# Side-chain chemistry of a minibinder against a deazaflavin-dependent oxidoreductase

A site that mixes hydrocarbon side chains, charged groups and exposed backbone poses a chemical problem: a binder must cover the nonpolar surface while compensating any polar groups it deprives of water. The site examined here belonged to a deazaflavin-dependent oxidoreductase of the nitroreductase family, from Actinomycetes. All structures and binding outcomes were computed, and none was measured.

Target sequence, possibly a single domain: MPRHLYAHGLGSMLGARFLQLTHTGRRSGRHYDTVLEVVHRDPEAGEYVVVSGFGREADWYRNVHAAGPVAVTVGRRCFPAQARDLELDEAVMVIGAYERRNRLLAPVVHRVLSALVGWTYRGTPAQRWRLARELPLVGLRPR

Starting minibinder, 63 residues: MSEFERAVEKIFEAVRKGDPEEFEEAFDEFLEYLRRQKRRPGGDDGDVALAVIFELLRRAARQ

In silico complex, binder last:
């Protein structure tokens, strides 16, 4: 694939597609920062959707469920945040759309997802439902 | 430089060279790293996998 296509096509779709989540350690009470990829935006709600790649046992996921997030930083904006888990049907649609937007990277994405869930993910509809059950999607929006 | 960062750098270098054998080797090392991290729940490992996808994309886009 030509490099200028990466610079023009992938950059516009994939660049700056991360946020920093500030959350409170459930035992320590300290603030921690975790960088997460944004897999979906809802501009009307101001909502950014992220995936918990190591599932419900991830520290940031457990911290967010225990005390809520403190803040989200996206680019130069930082705002106090609230979190919600997406319902399963909503999560499946978000994952499907993310894969369609990033189809040039499917071999890499699928191999990473397979490693995270421990089974071979090839992006079929049935597999996407199973993936969404194992890796929760979290919506982050202004408080 | 962490083990994670070294693995990502190896992947990036293989992509820059256009060397598919080097890429497969580096990526297999990275996937094995992820599998080890999955066996240790309670860390910040959930964001590591998504950050790796972003890191690969960011480095490829800088080409």
């Amino acid at each position: 694939m030509p490099r200028h296509l990466y610079a023009h096509g992938l950059g516009s779709m994939l660049g700056a597609r991360f946020l920093q989540l500030t959350h409170t350690g459930r035992r320590s009470g300290r603030h921690y920062d975790t960088v997460l990829e944004v897999v979906h935006r809802d501009p009307e709600a101001g909502e950014y959707v992220v995936v918990s790649g190591f599932g419900r046992e991830a520290d940031w996921y457990r911290n967010v469920h225990a005390a809520g997030p403190v803040a989200v930083t996206v680019g130069r904006r930082c705002f106090p945040a609230q979190a919600r888990d997406l319902e399963l049907d909503e999560a499946v649609m978000v994952i499907g759309a993310y894969e369609r937007r990033n189809r040039l990277l499917a071999p890499v994405v699928h191999r990473v997802l397979s490693a995270l869930v421990g089974w071979t993910y090839r992006g079929t509809p049935a597999q996407r439902w199973r993936l969404a059950r194992e890796l929760p999607l979290v919506g982050l929006r202004p408080r | 430089m962490s083990e994670f960062e070294r693995a990502v750098e190896k992947i990036f270098e293989a992509v820059r060279k256009g060397d598919p054998e080097e890429f497969e080797e580096a990526f297999d090392e990275f996937l094995e790293y992820l599998r080890r991290q999955k066996r240790r729940p309670g860390g910040d490992d959930g964001d590591v996998a998504l950050a790796v996808i972003f890191e690969l994309l960011r480095r490829a886009a800088r080409q």

In the starting model, the binder's second helix laid Phe27 and Leu31 against target Arg111 and Val112, while its Glu24 and Asp28 formed salt bridges with that arginine. The third helix reached target Phe18, Leu36, Leu105, Val112 and Leu116. Every substitution was made in the binder, and each candidate was built from and compared with the current lead, initially the starting design.

## Phe in place of Gln37, Val in place of Leu57

With phenylalanine in place of Gln37 and valine in place of Leu57, the candidate ranked far lower. The original side chains had rested against target Phe54 and Leu105, respectively. No reliable pose emerged, so the contacts could not explain the decline, and the starting design remained the lead.

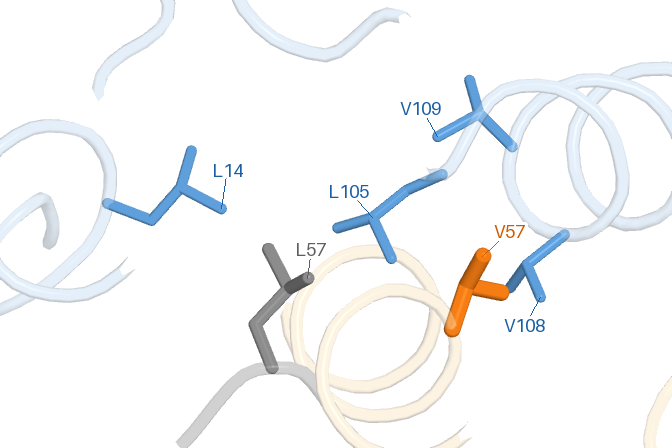
Valine in place of Leu57, overlaid on the earlier pose near target Leu105 and Val108, with the old side chain gray, the new one orange and target residues blue. Only one of the repeated predictions is pictured each time, with dashes for its possible hydrogen bonds; the text goes by what most predictions agree on, which may be fewer bonds.

## Asn in place of Asp47, Glu in place of Arg58

Asparagine in place of Asp47 and glutamate in place of Arg58 greatly improved predicted binding, giving a new lead. In the third helix, Asn47 kept the aspartate's contact with target Leu36 and added hydrogen bonds to target Trp60 and the Gly53 backbone, plus a backbone-to-backbone bond with target Glu37. Binder Glu58 formed a salt bridge with target Arg17, where its predecessor had no steady partner.

The pose also shifted, bringing binder Val48 onto target Leu36 and binder Leu50 onto target Val109 and Leu113. A neutral amide can donate hydrogen bonds and is easier to bury than a carboxylate, which may have helped, but neither substitution was tested alone.

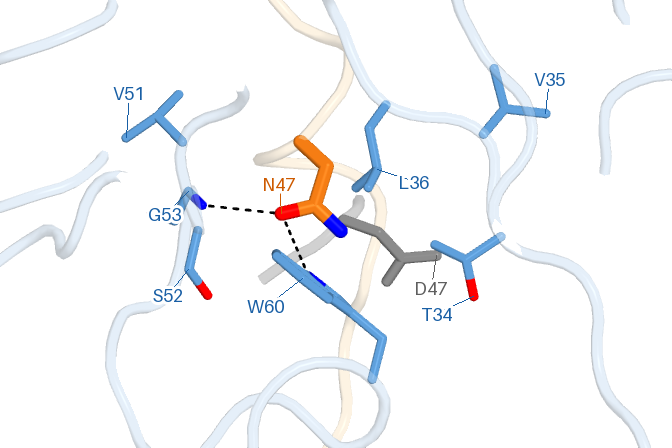
Asparagine in place of Asp47, with target Leu36, Gly53 and Trp60.

## Val in place of Leu50

Valine in place of Leu50 sharply reduced predicted binding and was discarded. From the third helix, leucine had reached a hydrophobic cluster of target Tyr98, Val108, Val109, Val112 and Leu113. Valine only grazed target Glu37, and binder Asn47 lost its backbone bond to that residue, while binder Val48 lost packing. The shorter side chain probably could not fill the cluster and seat the helix.

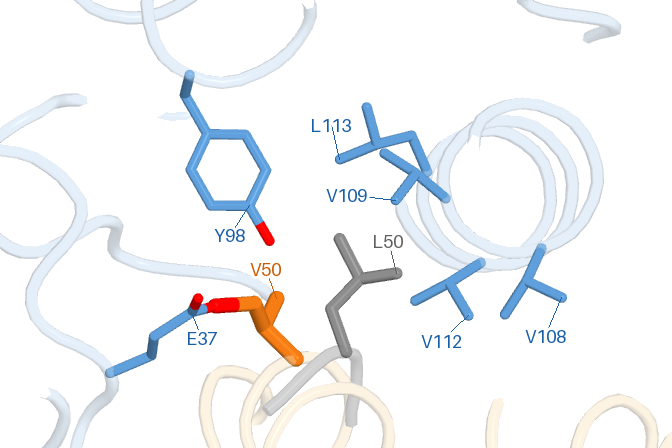
Valine in place of Leu50, with target Tyr98, Val109, Val112 and Leu113.

## Phe in place of Val52, Asp in place of Glu55

The candidate with phenylalanine in place of Val52 and aspartate in place of Glu55, both in the third helix, ranked lower and was set aside. The ring settled against target Leu5 and Phe18, which valine had only brushed. Aspartate, however, lost the glutamate's salt bridge with target Arg17 and its contact with target Met13. Shortening the acid may have cost more than the ring gained.

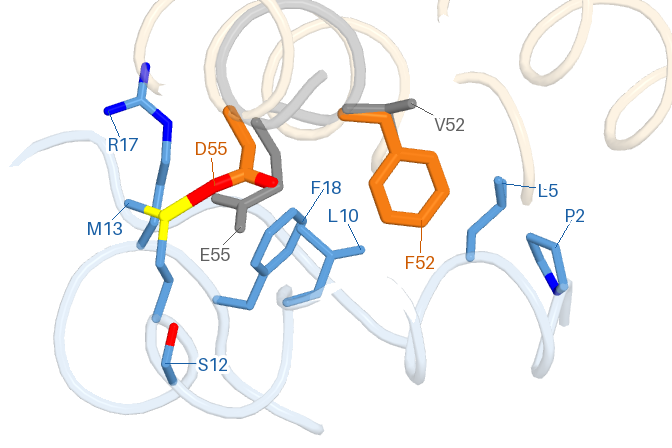
Phenylalanine in place of Val52 and aspartate in place of Glu55, with target Leu5, Met13, Arg17 and Phe18.

## Ile in place of Gly43, Val in place of Leu50

Isoleucine in place of Gly43, combined with valine in place of Leu50, ranked far below the current lead. The loop glycine had lightly touched target Phe54, and the leucine had occupied the hydrophobic cluster. The candidate could not be placed with confidence. Since Val50 alone had already been very damaging, the isoleucine's effect remained unknown.

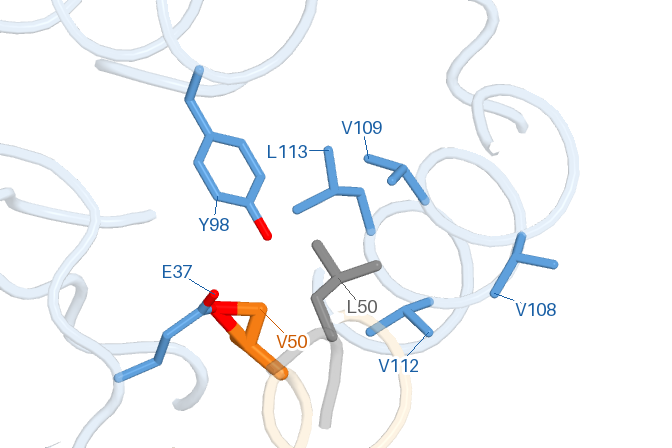
Valine in place of Leu50, with target Glu37, Tyr98 and Leu113.

## Ile in place of Phe54

With isoleucine in place of Phe54, the binder was predicted to bind better and became the current lead. This third-helix position kept its contacts with target Asn102, Leu105 and Val109 and added Tyr98. Elsewhere, the backbone of binder Ala51 gained a hydrogen bond to target Glu37. A compact aliphatic group apparently fitted this surface better than a ring.

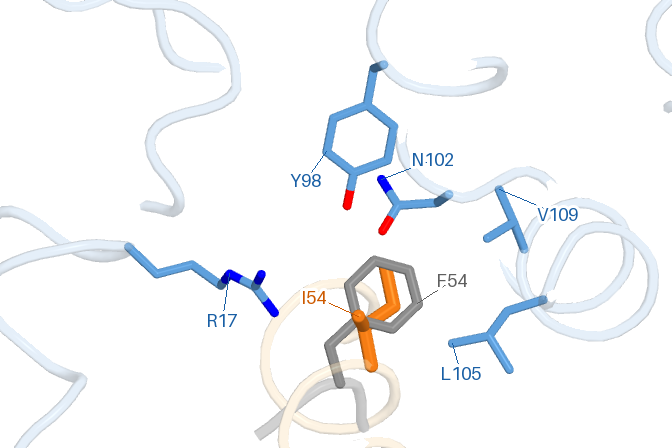
Isoleucine in place of binder Phe54, with target Tyr98, Asn102, Leu105 and Val109.

## Tyr, Asp, Leu and Lys in place of Glu9, Phe27, Lys38 and Pro41

Tyrosine in place of Glu9, aspartate in place of Phe27, leucine in place of Lys38 and lysine in place of Pro41 together ranked far lower, and none was kept. Binder Phe27 had covered target Val108, Arg111 and Val112, and binder Lys38 had hydrogen-bonded to the backbone of target Leu116. The other positions had made only glancing contact. Placing a charge on nonpolar surface or removing the lysine's donor could have been costly, but no dependable pose was available to show this.

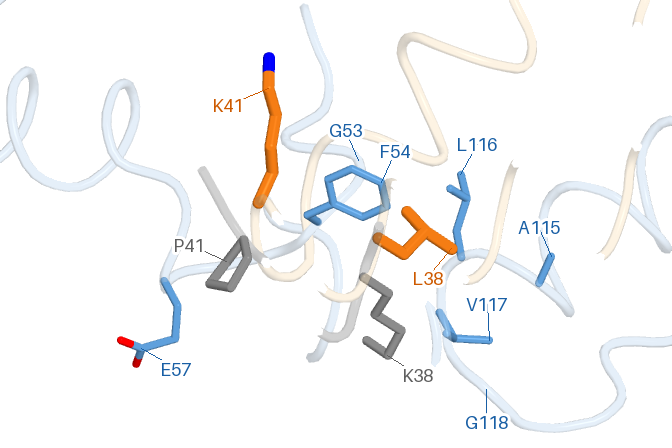
Leucine in place of Lys38 and lysine in place of Pro41, overlaid on the earlier pose near target Phe54, Glu57 and Leu116.

## Val in place of Glu5, Tyr in place of Leu31

Valine in place of Glu5 and tyrosine in place of Leu31 greatly reduced predicted binding, so the lead stood. The first-helix glutamate had touched target His4, and the leucine had lain against target Arg111, Val112 and Ala115. Tyrosine may have been too bulky between the helices, although the candidate gave no trustworthy pose and the substitutions were not separated.

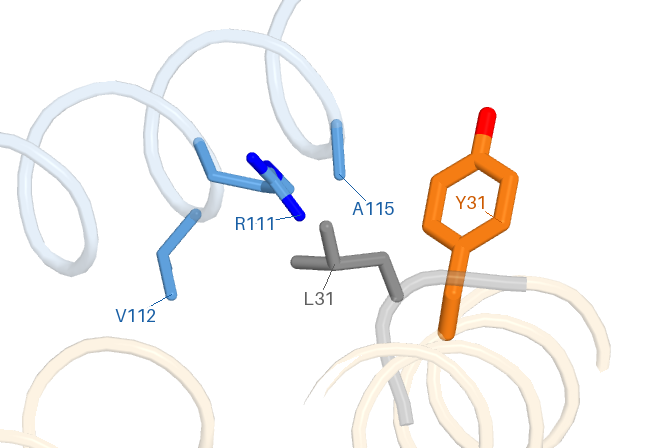
Tyrosine in place of Leu31, with target Arg111, Val112 and Ala115.

## Ile in place of Val48, Gly in place of Ala51

Isoleucine in place of Val48 and glycine in place of Ala51 ranked higher, and both were carried forward. Isoleucine retained the third helix's contacts with target Phe18, Val35 and Leu36 and extended to Pro2. Glycine gave up alanine's packing against target Arg17, Phe18 and Glu37 but preserved the backbone hydrogen bond to that glutamate. Either fuller hydrophobic coverage or a closer backbone approach could have accounted for the gain.

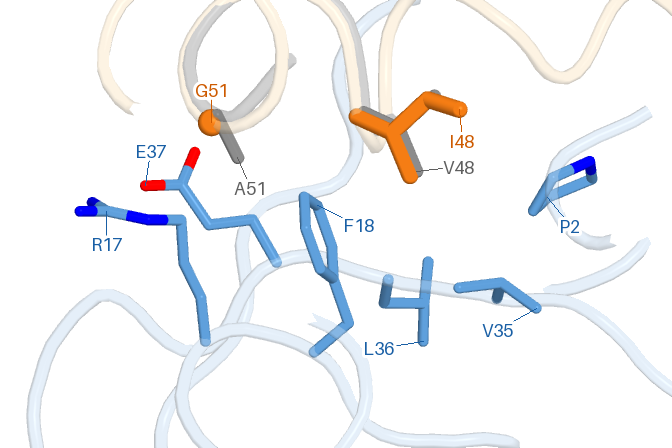
Isoleucine in place of Val48 and glycine in place of Ala51, with target Pro2, Phe18, Leu36 and Glu37.

## Trp in place of Phe30

Tryptophan in place of Phe30 left predicted binding essentially unchanged and was not adopted. The larger ring reached from the second helix onto target Val112, which phenylalanine had scarcely met, and binder Ile53 gained contact with target Val108. Binder Leu34 lost contact with target Ala115, perhaps offsetting these gains.

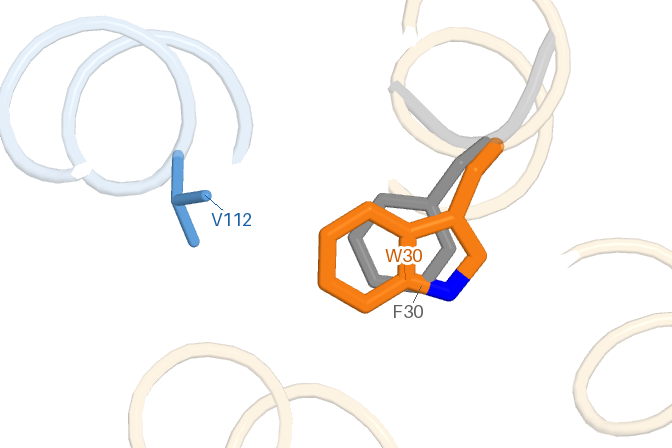
Tryptophan in place of Phe30, with target Val112.

## Ala, Glu, Ser and Thr in place of Val15, Gln37, Gly43 and Leu56

Alanine in place of Val15, glutamate in place of Gln37, serine in place of Gly43 and threonine in place of Leu56 improved predicted binding, and this candidate became the lead. Binder Ser43 rested against target Phe54, which glycine had only skimmed, and binder Glu37 maintained glutamine's contact with the same ring. Position 15 had no steady target contact before or after, and Thr56 lost leucine's contact with target Leu10.

New hydrogen bonds joined the backbones of binder Pro41 and Gly42 to target Asp59, and binder Asp44 to target Thr34. A better-seated loop was a plausible explanation, though no single substitution could be credited.

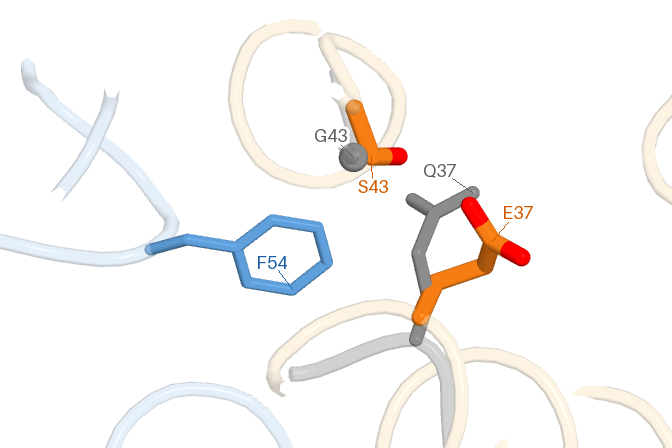
Glutamate in place of Gln37 and serine in place of Gly43, with target Phe54.

## Val in place of Phe23, Asp in place of Ile54

With valine in place of Phe23 and aspartate in place of Ile54, the candidate was predicted to bind worse and was dropped. Position 23 lost only a marginal contact with target Val108. Aspartate left the isoleucine's patch of target Tyr98, Asn102, Leu105 and Val109 for a salt bridge with target Arg17, and the loop's bonds to target Asp59 disappeared. The ion pair apparently did not repay these losses.

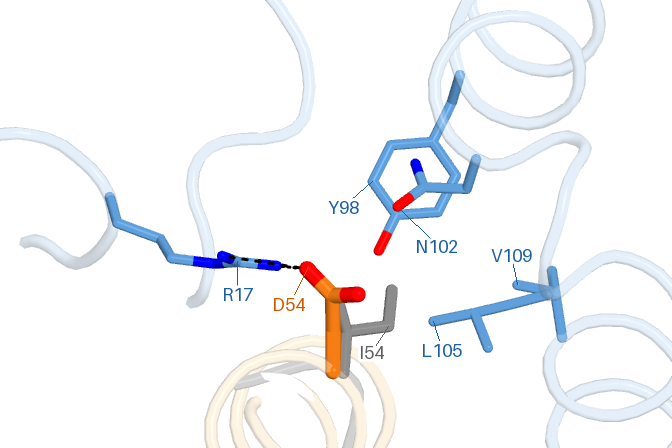
Aspartate in place of Ile54, with target Arg17, Tyr98, Leu105 and Val109.

## Phe in place of Asn47, Glu in place of Leu57

Phenylalanine in place of Asn47 and glutamate in place of Leu57 ranked far below the current lead. No credible pose was found, leaving only the former contacts as a guide. A phenyl ring could not reproduce asparagine's hydrogen bonds to target Gly53 and Trp60, and glutamate put a charge where leucine had met target Leu105 and Val108. Either mismatch might have been responsible.

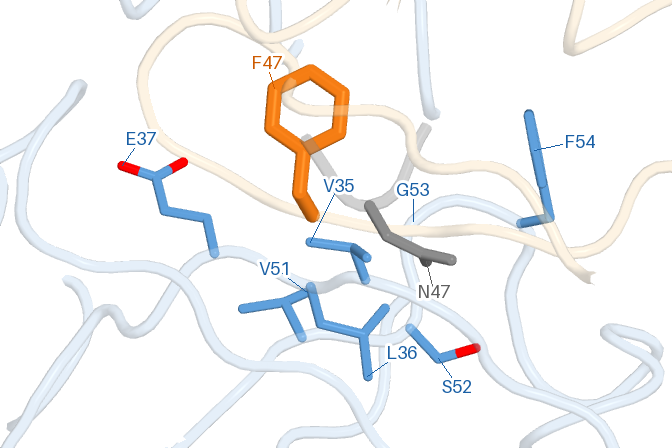
Phenylalanine in place of Asn47, with target Leu36, Glu37 and Gly53.

## Ala in place of Pro41, His in place of Gly51

Alanine in place of Pro41 and histidine in place of Gly51 reduced predicted binding, and neither was retained. Histidine kept the backbone bond to target Glu37 and added packing there and against target Met13, Arg17 and Phe18. However, the binder's loop lost its hydrogen bonds to target Asp59, and binder Asn47 lost packing against target Trp60. Proline's rigidity may have organized the loop, or histidine may have displaced the helix.

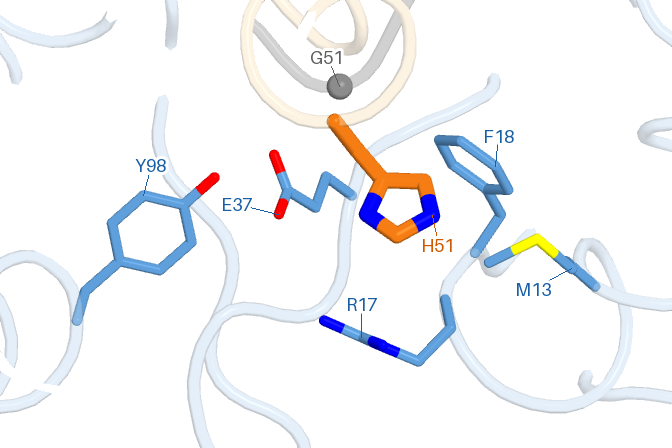
Histidine in place of Gly51, with target Met13, Arg17, Phe18 and Glu37.

## Met in place of Ile48

Methionine in place of Ile48 ranked about level with the current lead, which kept its isoleucine. Both side chains touched target Phe18 and Val35, and methionine exchanged target Leu36 for Met1. The position seemed to tolerate differently shaped hydrophobic groups of similar size.

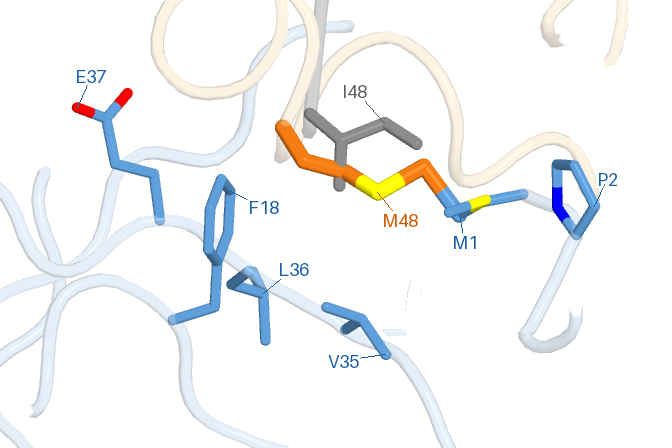
Methionine in place of Ile48, with target Met1, Phe18, Val35 and Leu36.

## Tyr in place of Lys38, Gln in place of Pro41

Tyrosine in place of Lys38 and glutamine in place of Pro41 ranked lower and were discarded. Tyrosine preserved packing against target Phe54 and Leu116, extended to Val117 and Gly118, and hydrogen-bonded to the target backbone at Val117 instead of Leu116. Glutamine merely brushed target Glu57, and the loop's bonds to target Asp59 were again lost. This recurrence suggested a structural role for proline without isolating it.

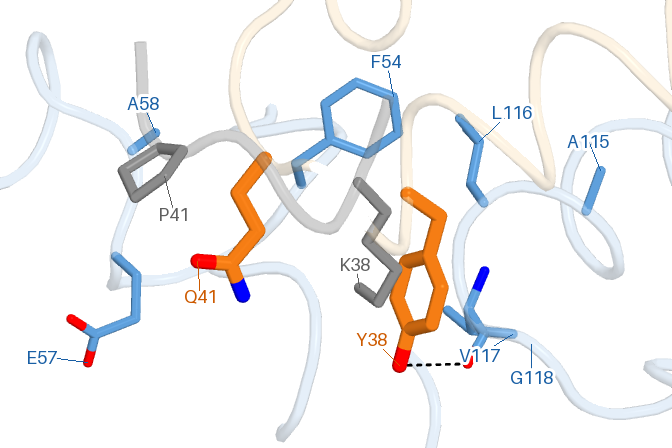
Tyrosine in place of Lys38 and glutamine in place of Pro41, with target Phe54, Glu57, Leu116 and Val117.

## Trp in place of Phe27, Asn in place of Leu31

With tryptophan in place of Phe27 and asparagine in place of Leu31, the candidate was predicted to bind far worse than the lead. Tryptophan kept phenylalanine's partners, but asparagine lost target Val112 and hardly reached target Arg111 and Ala115. The salt bridge from binder Asp28 to target Arg111 also vanished, as did the packing of binder Lys38 against target Leu116. Losing the leucine probably loosened the second helix, although tryptophan's bulk could have contributed.

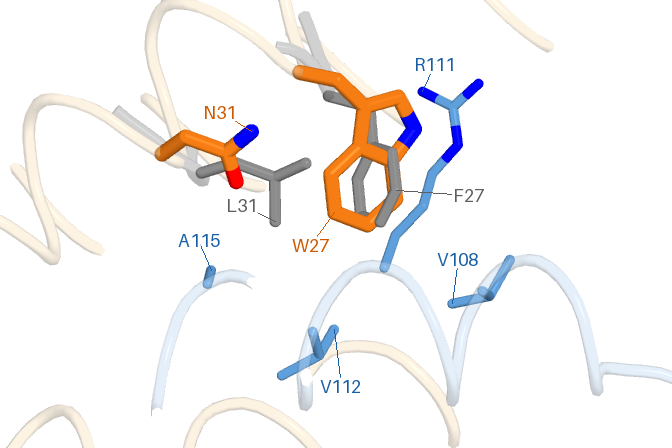
Tryptophan in place of Phe27 and asparagine in place of Leu31, with target Val108, Arg111, Val112 and Ala115.

## His in place of Gly46, Trp in place of Gly51

Histidine in place of Gly46 and tryptophan in place of Gly51 strongly reduced predicted binding and were not kept. Both added packing from the third helix, histidine against target Gly53 and Phe54 and tryptophan against target Arg17, Phe18 and Glu37. Yet binder Leu34, Pro41 and Ser43 lost their respective interactions with target Ala115, Asp59 and Phe54. The large rings may have wedged neighboring parts of the interface apart.

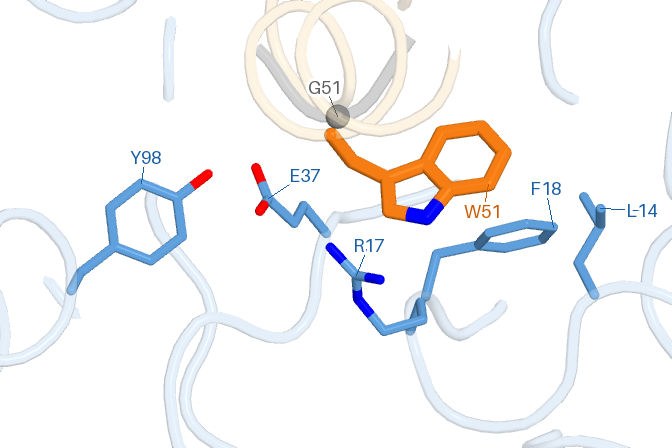
Tryptophan in place of Gly51, with target Arg17, Phe18 and Glu37.

## The resulting design and the preferences of the site

The best design overall carried Ala15, Glu37, Ser43, Asn47, Ile48, Gly51, Ile54, Thr56 and Glu58. It ranked far higher than the starting design, and its interface was predicted with confidence.

Final sequence: MSEFERAVEKIFEAARKGDPEEFEEAFDEFLEYLRREKRRPGSDDGNIALGVIIETLERAARQ

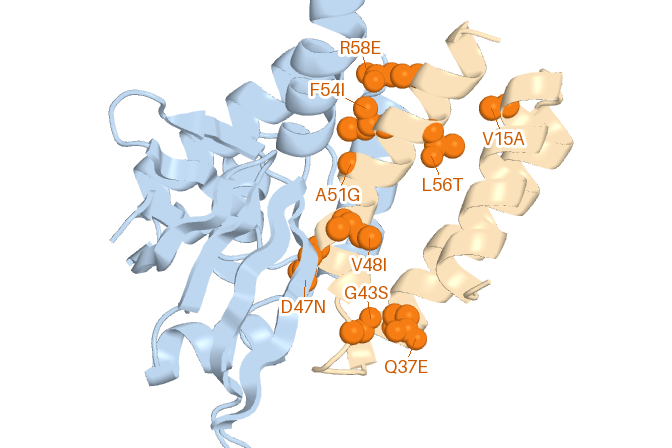
The final complex, with the target pale blue, the binder pale orange and side chains that differ from the start as orange spheres.

The predictions favored a third helix with aliphatic side chains of suitable length. Single substitutions gave the clearest evidence: leucine far outranked valine at binder position 50, against target Tyr98, Val109, Val112 and Leu113, and isoleucine outranked phenylalanine at position 54. Isoleucine and methionine served about equally at position 48, beside target Phe18 and Val35.

Combined substitutions gave less direct support to the rest. In the binder, the favored arrangement had a hydrogen-bonding amide at position 47, leucine at 57, and a loop with Pro41 and Ser43 lying against target Asp59 and Phe54. Its second helix presented hydrophobic Phe27 and Leu31 to target Val112, acidic Glu24 and Asp28 to target Arg111, and Lys38 to the backbone of target Leu116.

The predictions disfavored shortening binder Leu50, along with candidates that put polar groups at positions 27, 31, 54 or 57, replaced Pro41, or placed large rings at positions 31, 46, 47 or 51. Added contacts tended not to help when they came at the expense of established packing and hydrogen bonds.